Nanobody variants against a stress-response A/B barrel protein

The target was a stress-response A/B barrel domain-containing protein from unclassified Acidobacteriota. Its site was a largely helical surface mixing charged, polar and hydrophobic side chains.

Target sequence: MRSLLRNICVVAVSGVVFTSGWLVGQQRAATQRTVVHAVAWTAKNDATPEGLEDFRRATETLVDTMPGLRRAWVGKLRQPLVVGDLRRDYGLILEFENLPTREAYSSHPNRVPWAAVWEKVRIPGSTNFDVLGE

Starting nanobody: QVQLQESGGGLVQPGGSLRLSCAASGFTVSDNLMYWVRQAPEKGLEWVSTIAPYGDGTYYKESVKGRFTVSRDNAKNTLYLQMNSLKPEDAAQYYCATFGLTSSGRFYYYRGQGTQVTVSS

The predicted pose of the binder on its target:
């Protein structure tokens, strides 16, 4: 887990250092509080493998164009989530760098073509929540 | 077939300007959301700007707002990015991109080969 440490003043000092006297002083990492938007959704009974693959690809490319989106993926839930009469069998995970980018995502124009791909394979509606990072 | 070809990159000093072009064929630029994205060495792609279809709006990454302007010329089917007040952190390979659905409902994503912008004194 700890890196080599190490480090930047150390690099400047030397070009490398080792010896019995070492160090990196503890490098203070910038702690970034990410926000994970988790969505449980339901595929249409007649969703095709092509349509589901299109959504997977669209979701991967959303990282290229959605501000603050760090990671995105979609997949089947290990166990379906039952909400009333609906069974959510797929998940979508979007990790944003901070809360402002998560909030802007909801109405950002860059989500429009991605959302259109999603609509072709989903039953309307989802169960979703945000998880705040440390 | 869809092709995107960027041009207009080059070397510029801090504070300088460049205008990038993205010539498109195989689809109509004005009908699509068009994006500029960039990639610095050993980093991932980073969104820069979006222009909506039919002139419905332009959107910018916060750090370039006020310095960069995205536009298009419908007659030439070409997307532009005017970059002013360039900073060393703007140095990157710049790409234009588009994604959406075909008339048959299939997802597409196209990105050009890119053009290099270098900012150094």
């Amino acid at each position: 887990m700890r890196s080599l440490l190490r480090n930047i003043c150390v690099v400047a000092v030397s070009g490398v250092v080792f010896t019995s006297g070492w160090l990196v002083g503890q490098q203070r990492a910038a702690t970034q509080r990410t926000v994970v938007h988790a969505v449980a959704w339901t595929a249409k009974n007649d969703a095709t493998p092509e349509g589901l693959e299109d959504f997977r690809r669209a979701t991967e490319t959303l990282v290229d164009t959605m501000p603050g989106l760090r990671r995105a993926w979609v997949g089947k839930l290990r166990q379906p989530l039952v909400v009333g009469d609906l069974r959510r069998d797929y998940g979508l995970i979007l990790e944003f760098e901070n809360l402002p980018t998560r909030e802007a995502y909801s109405s950002h124009p860059n989500r429009v073509p991605w959302a259109a791909v999603w609509e072709k394979v989903r039953i309307p509606g989802s169960t979703n929540f945000d998880v705040l990072g440390e | 077939q869809v092709q995107l070809q960027e041009s207009g990159g080059g070397l510029v000093q801090p504070g300088g300007s460049l205008r990038l072009s993205c010539a498109a064929s195989g689809f109509t630029v004005s009908d699509n959301l068009m994006y500029w994205v960039r990639q610095a060495p050993e980093k991932g792609l980073e969104w820069v700007s979006t222009i909506a279809p039919y002139g419905d709006g332009t959107y910018y990454k916060e750090s370039v707002k006020g310095r960069f302007t995205v536009s298009r010329d419908n007659a030439k089917n070409t997307l532009y990015l005017q970059m002013n007040s360039l900073k060393p952190e703007d140095a990157a390979q710049y790409y234009c991109a588009t994604f959406g659905l075909t008339s048959s409902g299939r997802f597409y994503y196209y990105r050009g080969q890119g053009t290099q912008v270098t900012v150094s004194s």

All structures and outcomes here were computed, and none was measured. Numbering runs sequentially along each chain, not by an antibody scheme.

In the starting model, the binder's CDR3 laid F107 against target D54, R57, A58, T61 and V117, while binder R106 and framework R111 formed salt bridges to target D54 and D64, respectively. CDR1, CDR2 and framework W47 covered the area around target T65, N110 and P113. This design was the first baseline, meaning the best design so far, from which each variant was made and against which it was judged.

After Y35L/F107R/Y109N, the predicted affinity was far lower. Binder Y35 in CDR1 had touched target T65 and N110, and binder Y109 in CDR3 had hydrogen-bonded to target D64. The variant could not be placed reliably, but losing these rings along with F107 probably removed too much packing surface.

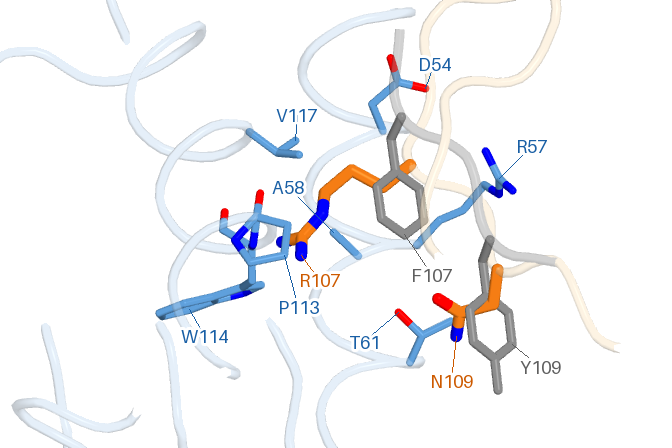
F107R/Y109N overlaid on the baseline pose near target D54, R57 and T61, with old side chains gray, new ones orange and target residues blue. Here and below, any dashes link polar atoms that lie close in one sampled model; the discussion ignores those that don't recur across predictions.

L101G/Y109L was modeled next, and it appeared to impair binding severely. In CDR3, L101 had rested on target A116, V117 and K120, and Y109 on target T61. No dependable pose emerged. Glycine may have loosened the loop, and leucine could not supply the tyrosine's hydroxyl.

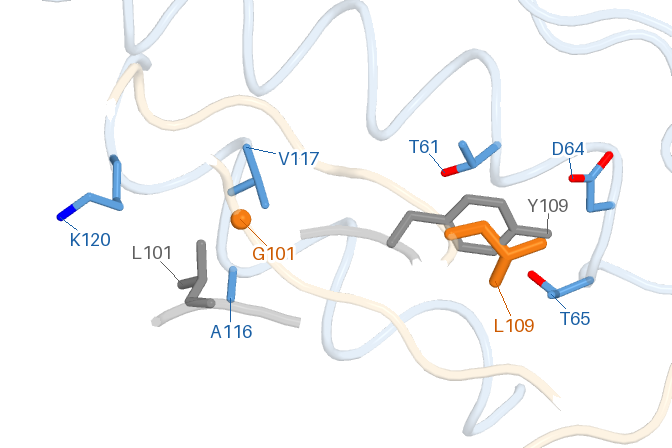
L101G/Y109L overlaid on the baseline pose near target T61, D64, V117 and K120.

The model suggested that T50V/F107L greatly hindered recognition. Binder T50 in CDR2 had hydrogen-bonded to target N110, and valine has a similar shape but no hydroxyl. Leucine also offers less surface than the F107 ring. Either change could have mattered, and the variant's placement was uncertain.

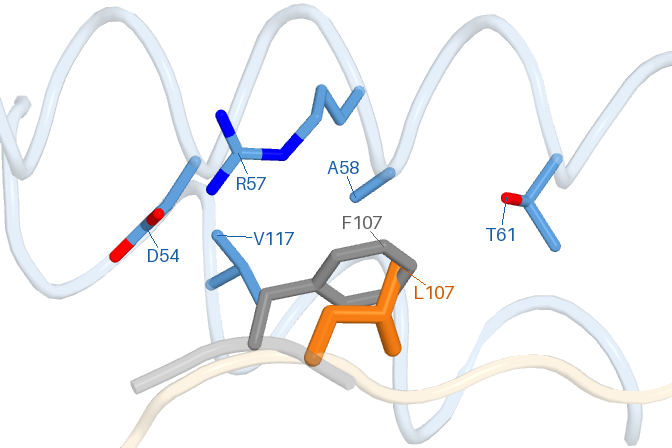
F107L beside target D54, R57, A58, T61 and V117.

For Y35A/L101I, the predicted verdict was neutral, and the baseline stayed. Alanine gave up the tyrosine's contacts with target T65 and N110, while binder F99 reached N110, perhaps compensating. Binder I101 kept target A116 and V117 but lost K120. The Y35 ring seemed dispensable in this setting.

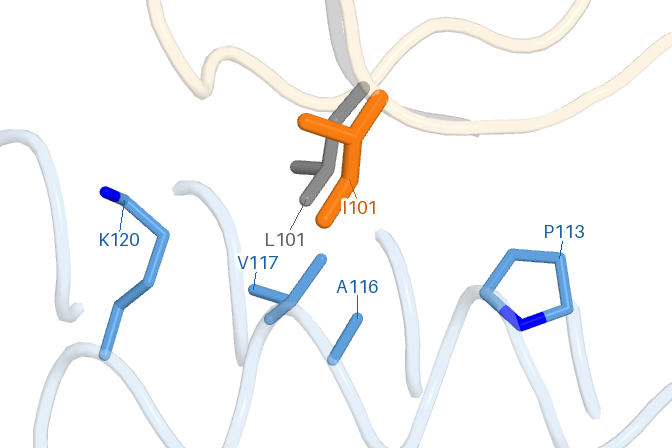
L101I beside target P113, A116, V117 and K120.

Introducing S30K/Y54R/L101I left the predicted affinity about unchanged, and none was kept. Binder positions 30 in CDR1 and 54 in CDR2 had no lasting contact before or after, so the added charges apparently found no partner. Isoleucine covered the same target residues as leucine.

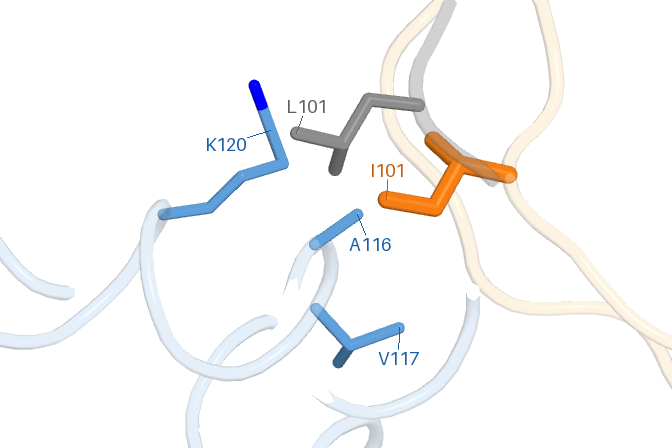
L101I beside target A116, V117 and K120.

After G105T/R106K/F107Q in CDR3, the computed affinity was much lower. Binder G105 had grazed target D54 and K120, and binder R106 had lain against target E50 while pairing with D54. Lysine kept the charge but not arginine's broad, flat tip, and glutamine replaced a hydrophobic ring with an amide. With no reliable pose, the cause remained open.

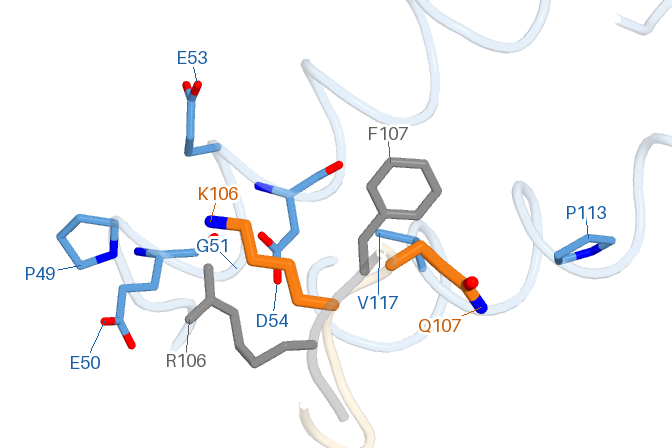
R106K/F107Q overlaid on the baseline pose near target E50, D54 and V117.

When F107E/Y109Q was modeled, it appeared to weaken binding greatly. Both rings had lain on target T61, and the variant found no convincing placement. Besides losing packing, it may have suffered from setting a glutamate near the target's acidic D54.

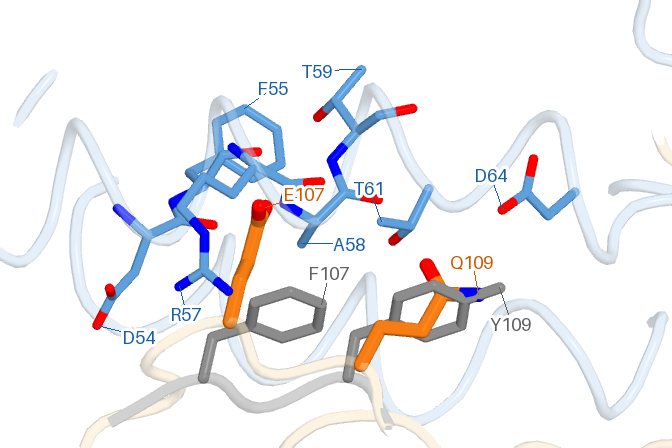
F107E/Y109Q overlaid on the baseline pose near target D54, T61 and D64.

The model suggested that T102S/F107Y enhanced recognition, and this variant became the baseline. Binder Y107 kept the backbone hydrogen bond to target D54 and most of the ring's packing, and now hydrogen-bonded to target T61. Binder F99 also reached T61, although binder Y109 and R111 lost their polar links to target D64. Since binder position 102 stayed off the interface, the added hydroxyl was the likelier cause, though it was not tested alone.

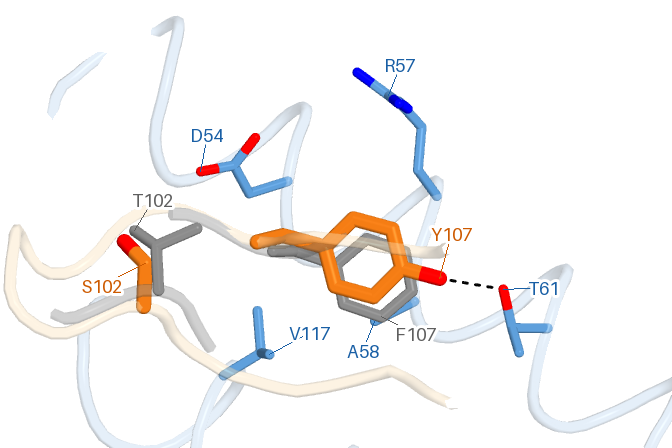
T102S/F107Y with target D54, R57, A58, T61 and V117.

For G100L/R106K, the predicted verdict was a large loss. Binder G100 in CDR3 had only brushed target P113, while R106 had supplied the salt bridge to target D54. No trustworthy pose showed whether added bulk or altered charge pairing was responsible.

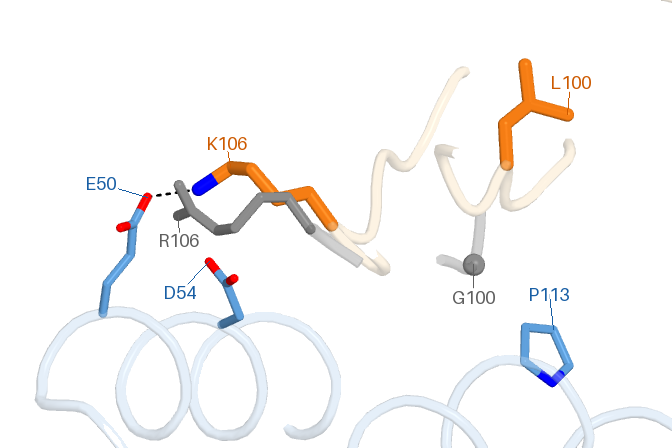
G100L/R106K with target E50, D54 and P113.

Introducing L101I/R106K sharply decreased the predicted affinity and again left the pose unresolved. Isoleucine had earlier preserved most or all of leucine's packing around target V117, so suspicion fell on R106K. The inference was that pairing with target D54 needed arginine's reach and shape as well as its charge.

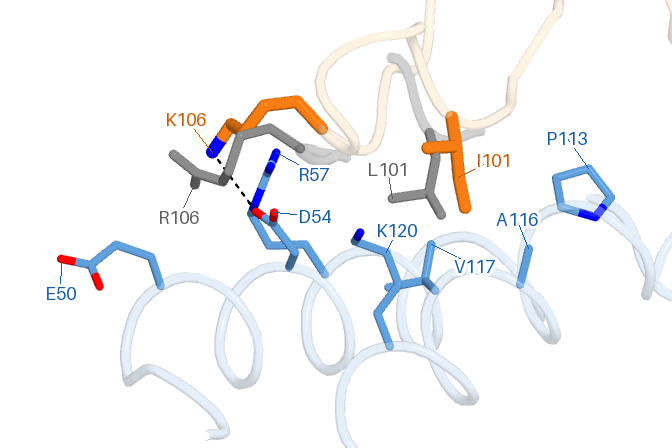
L101I/R106K with target E50, D54, V117 and K120.

After L33F/F99P/Y108G, the predicted affinity was higher, and all three entered the baseline. In CDR1, the larger F33 covered target V112 as well as P113. In CDR3, P99 kept target P113 but left T61 and T65, and position 108 remained out of contact. Binder R106 regained target E50 and binder Y109 its hydrogen bond to target D64, while L101 lost its packing. Wider hydrophobic coverage and a reshaped loop may both have contributed.

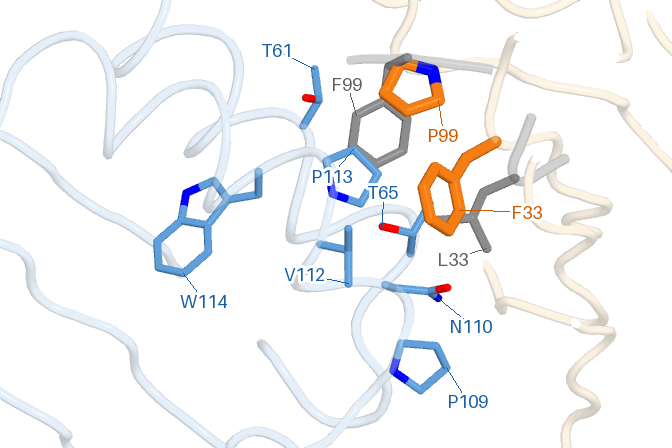
L33F/F99P near target T61, T65, V112 and P113.

G100I/L101I was then modeled, appeared to enhance binding, and was carried forward. Binder I100 made no persistent contact and I101 only skimmed target K120, so their contacts did not explain the gain. Binder Y107 acquired a backbone hydrogen bond to target R57, suggesting that the branched side chains may have steadied CDR3 in a useful shape.

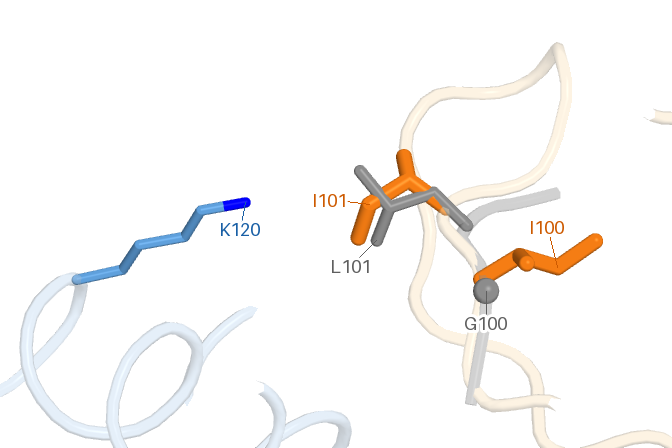
G100I/L101I with target K120.

The model suggested that Y59S/Y109P strongly hindered recognition. Binder Y59 in CDR2 had rested on target P109, whereas serine scarcely reached that residue or N110. The binder's new proline still touched target T61 but may have distorted CDR3. Lost aromatic packing and backbone strain could not be told apart.

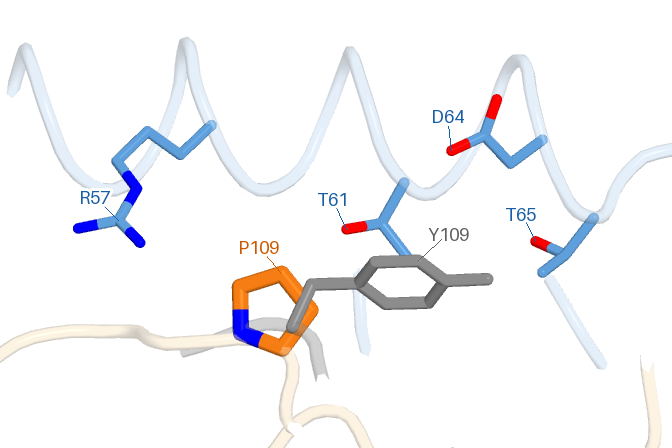
Y109P near target R57, T61, D64 and T65.

For Y107N/G108E, the computed verdict was a heavy loss. Binder N107 retained only its contacts with target D54, giving up R57, A58, T61 and V117, and the pose moved. Binder E108 made only glancing contact with target R57. Asparagine was probably too small to span the surface that the ring had covered.

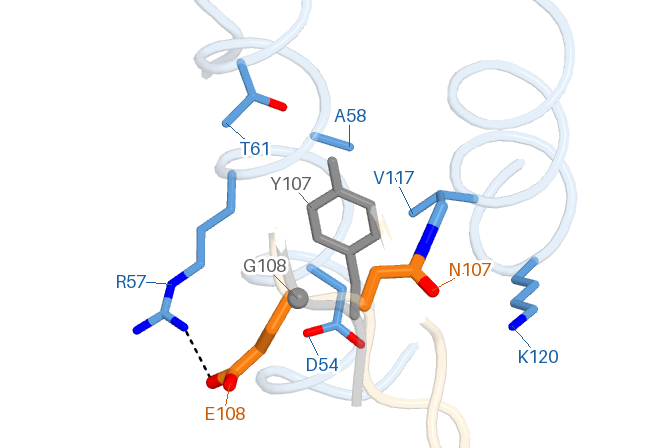
Y107N/G108E near target D54, R57, A58, T61 and V117.

Introducing Y35S/Y109N greatly decreased the predicted affinity. Binder S35 traded packing on target T65 and N110 for a hydrogen bond to N110, binder N109 still met target T61, and the nanobody shifted. The earlier tolerance of Y35A pointed toward position 109, but that variant still had F99 to compensate, so either tyrosine could have mattered here.

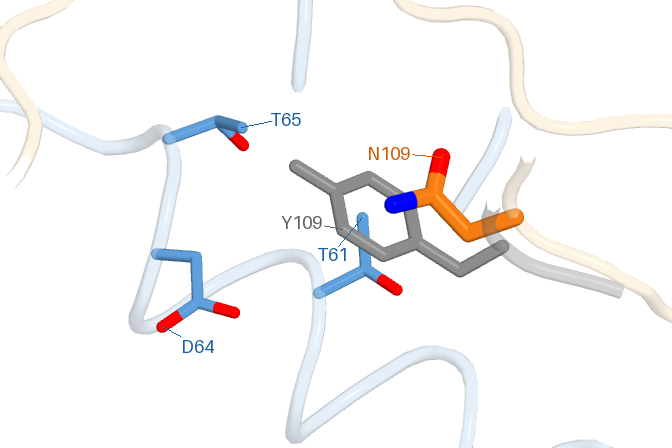
Y109N near target T61, D64 and T65.

The best design carried L33F/F99P/G100I/L101I/T102S/F107Y/Y108G. It was predicted to bind far better than the starting nanobody, with a confidently modeled interface.

Final sequence: QVQLQESGGGLVQPGGSLRLSCAASGFTVSDNFMYWVRQAPEKGLEWVSTIAPYGDGTYYKESVKGRFTVSRDNAKNTLYLQMNSLKPEDAAQYYCATPIISSSGRYGYYRGQGTQVTVSS

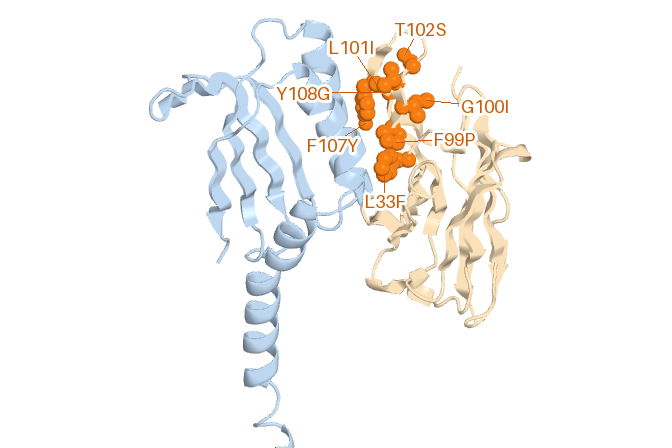
The final complex, with the target pale blue, the binder pale orange and side chains that differ from the start as orange spheres.

Overall, the predictions favored an aromatic ring at binder position 107, preferably tyrosine, spanning target D54, R57, A58 and V117 and hydrogen-bonding to T61. Beside it they favored arginine at 106 for target D54 and tyrosine at 109 for target T61. Binder F33 and P99 suited the hydrophobic patch around target P113, while isoleucines at 100 and 101 seemed to help indirectly. Binder Y35, W47, T50 and Y59 supplied rings and a hydrogen bond around target T65, P109 and N110. Framework L45 and R111 met target D64, although they, like W47, were never varied.

The predictions disfavored non-aromatic residues at binder positions 107 and 109, and lysine at 106. Every variant containing one fared far worse, though always alongside other substitutions. Extra positive charge away from the interface brought no predicted benefit.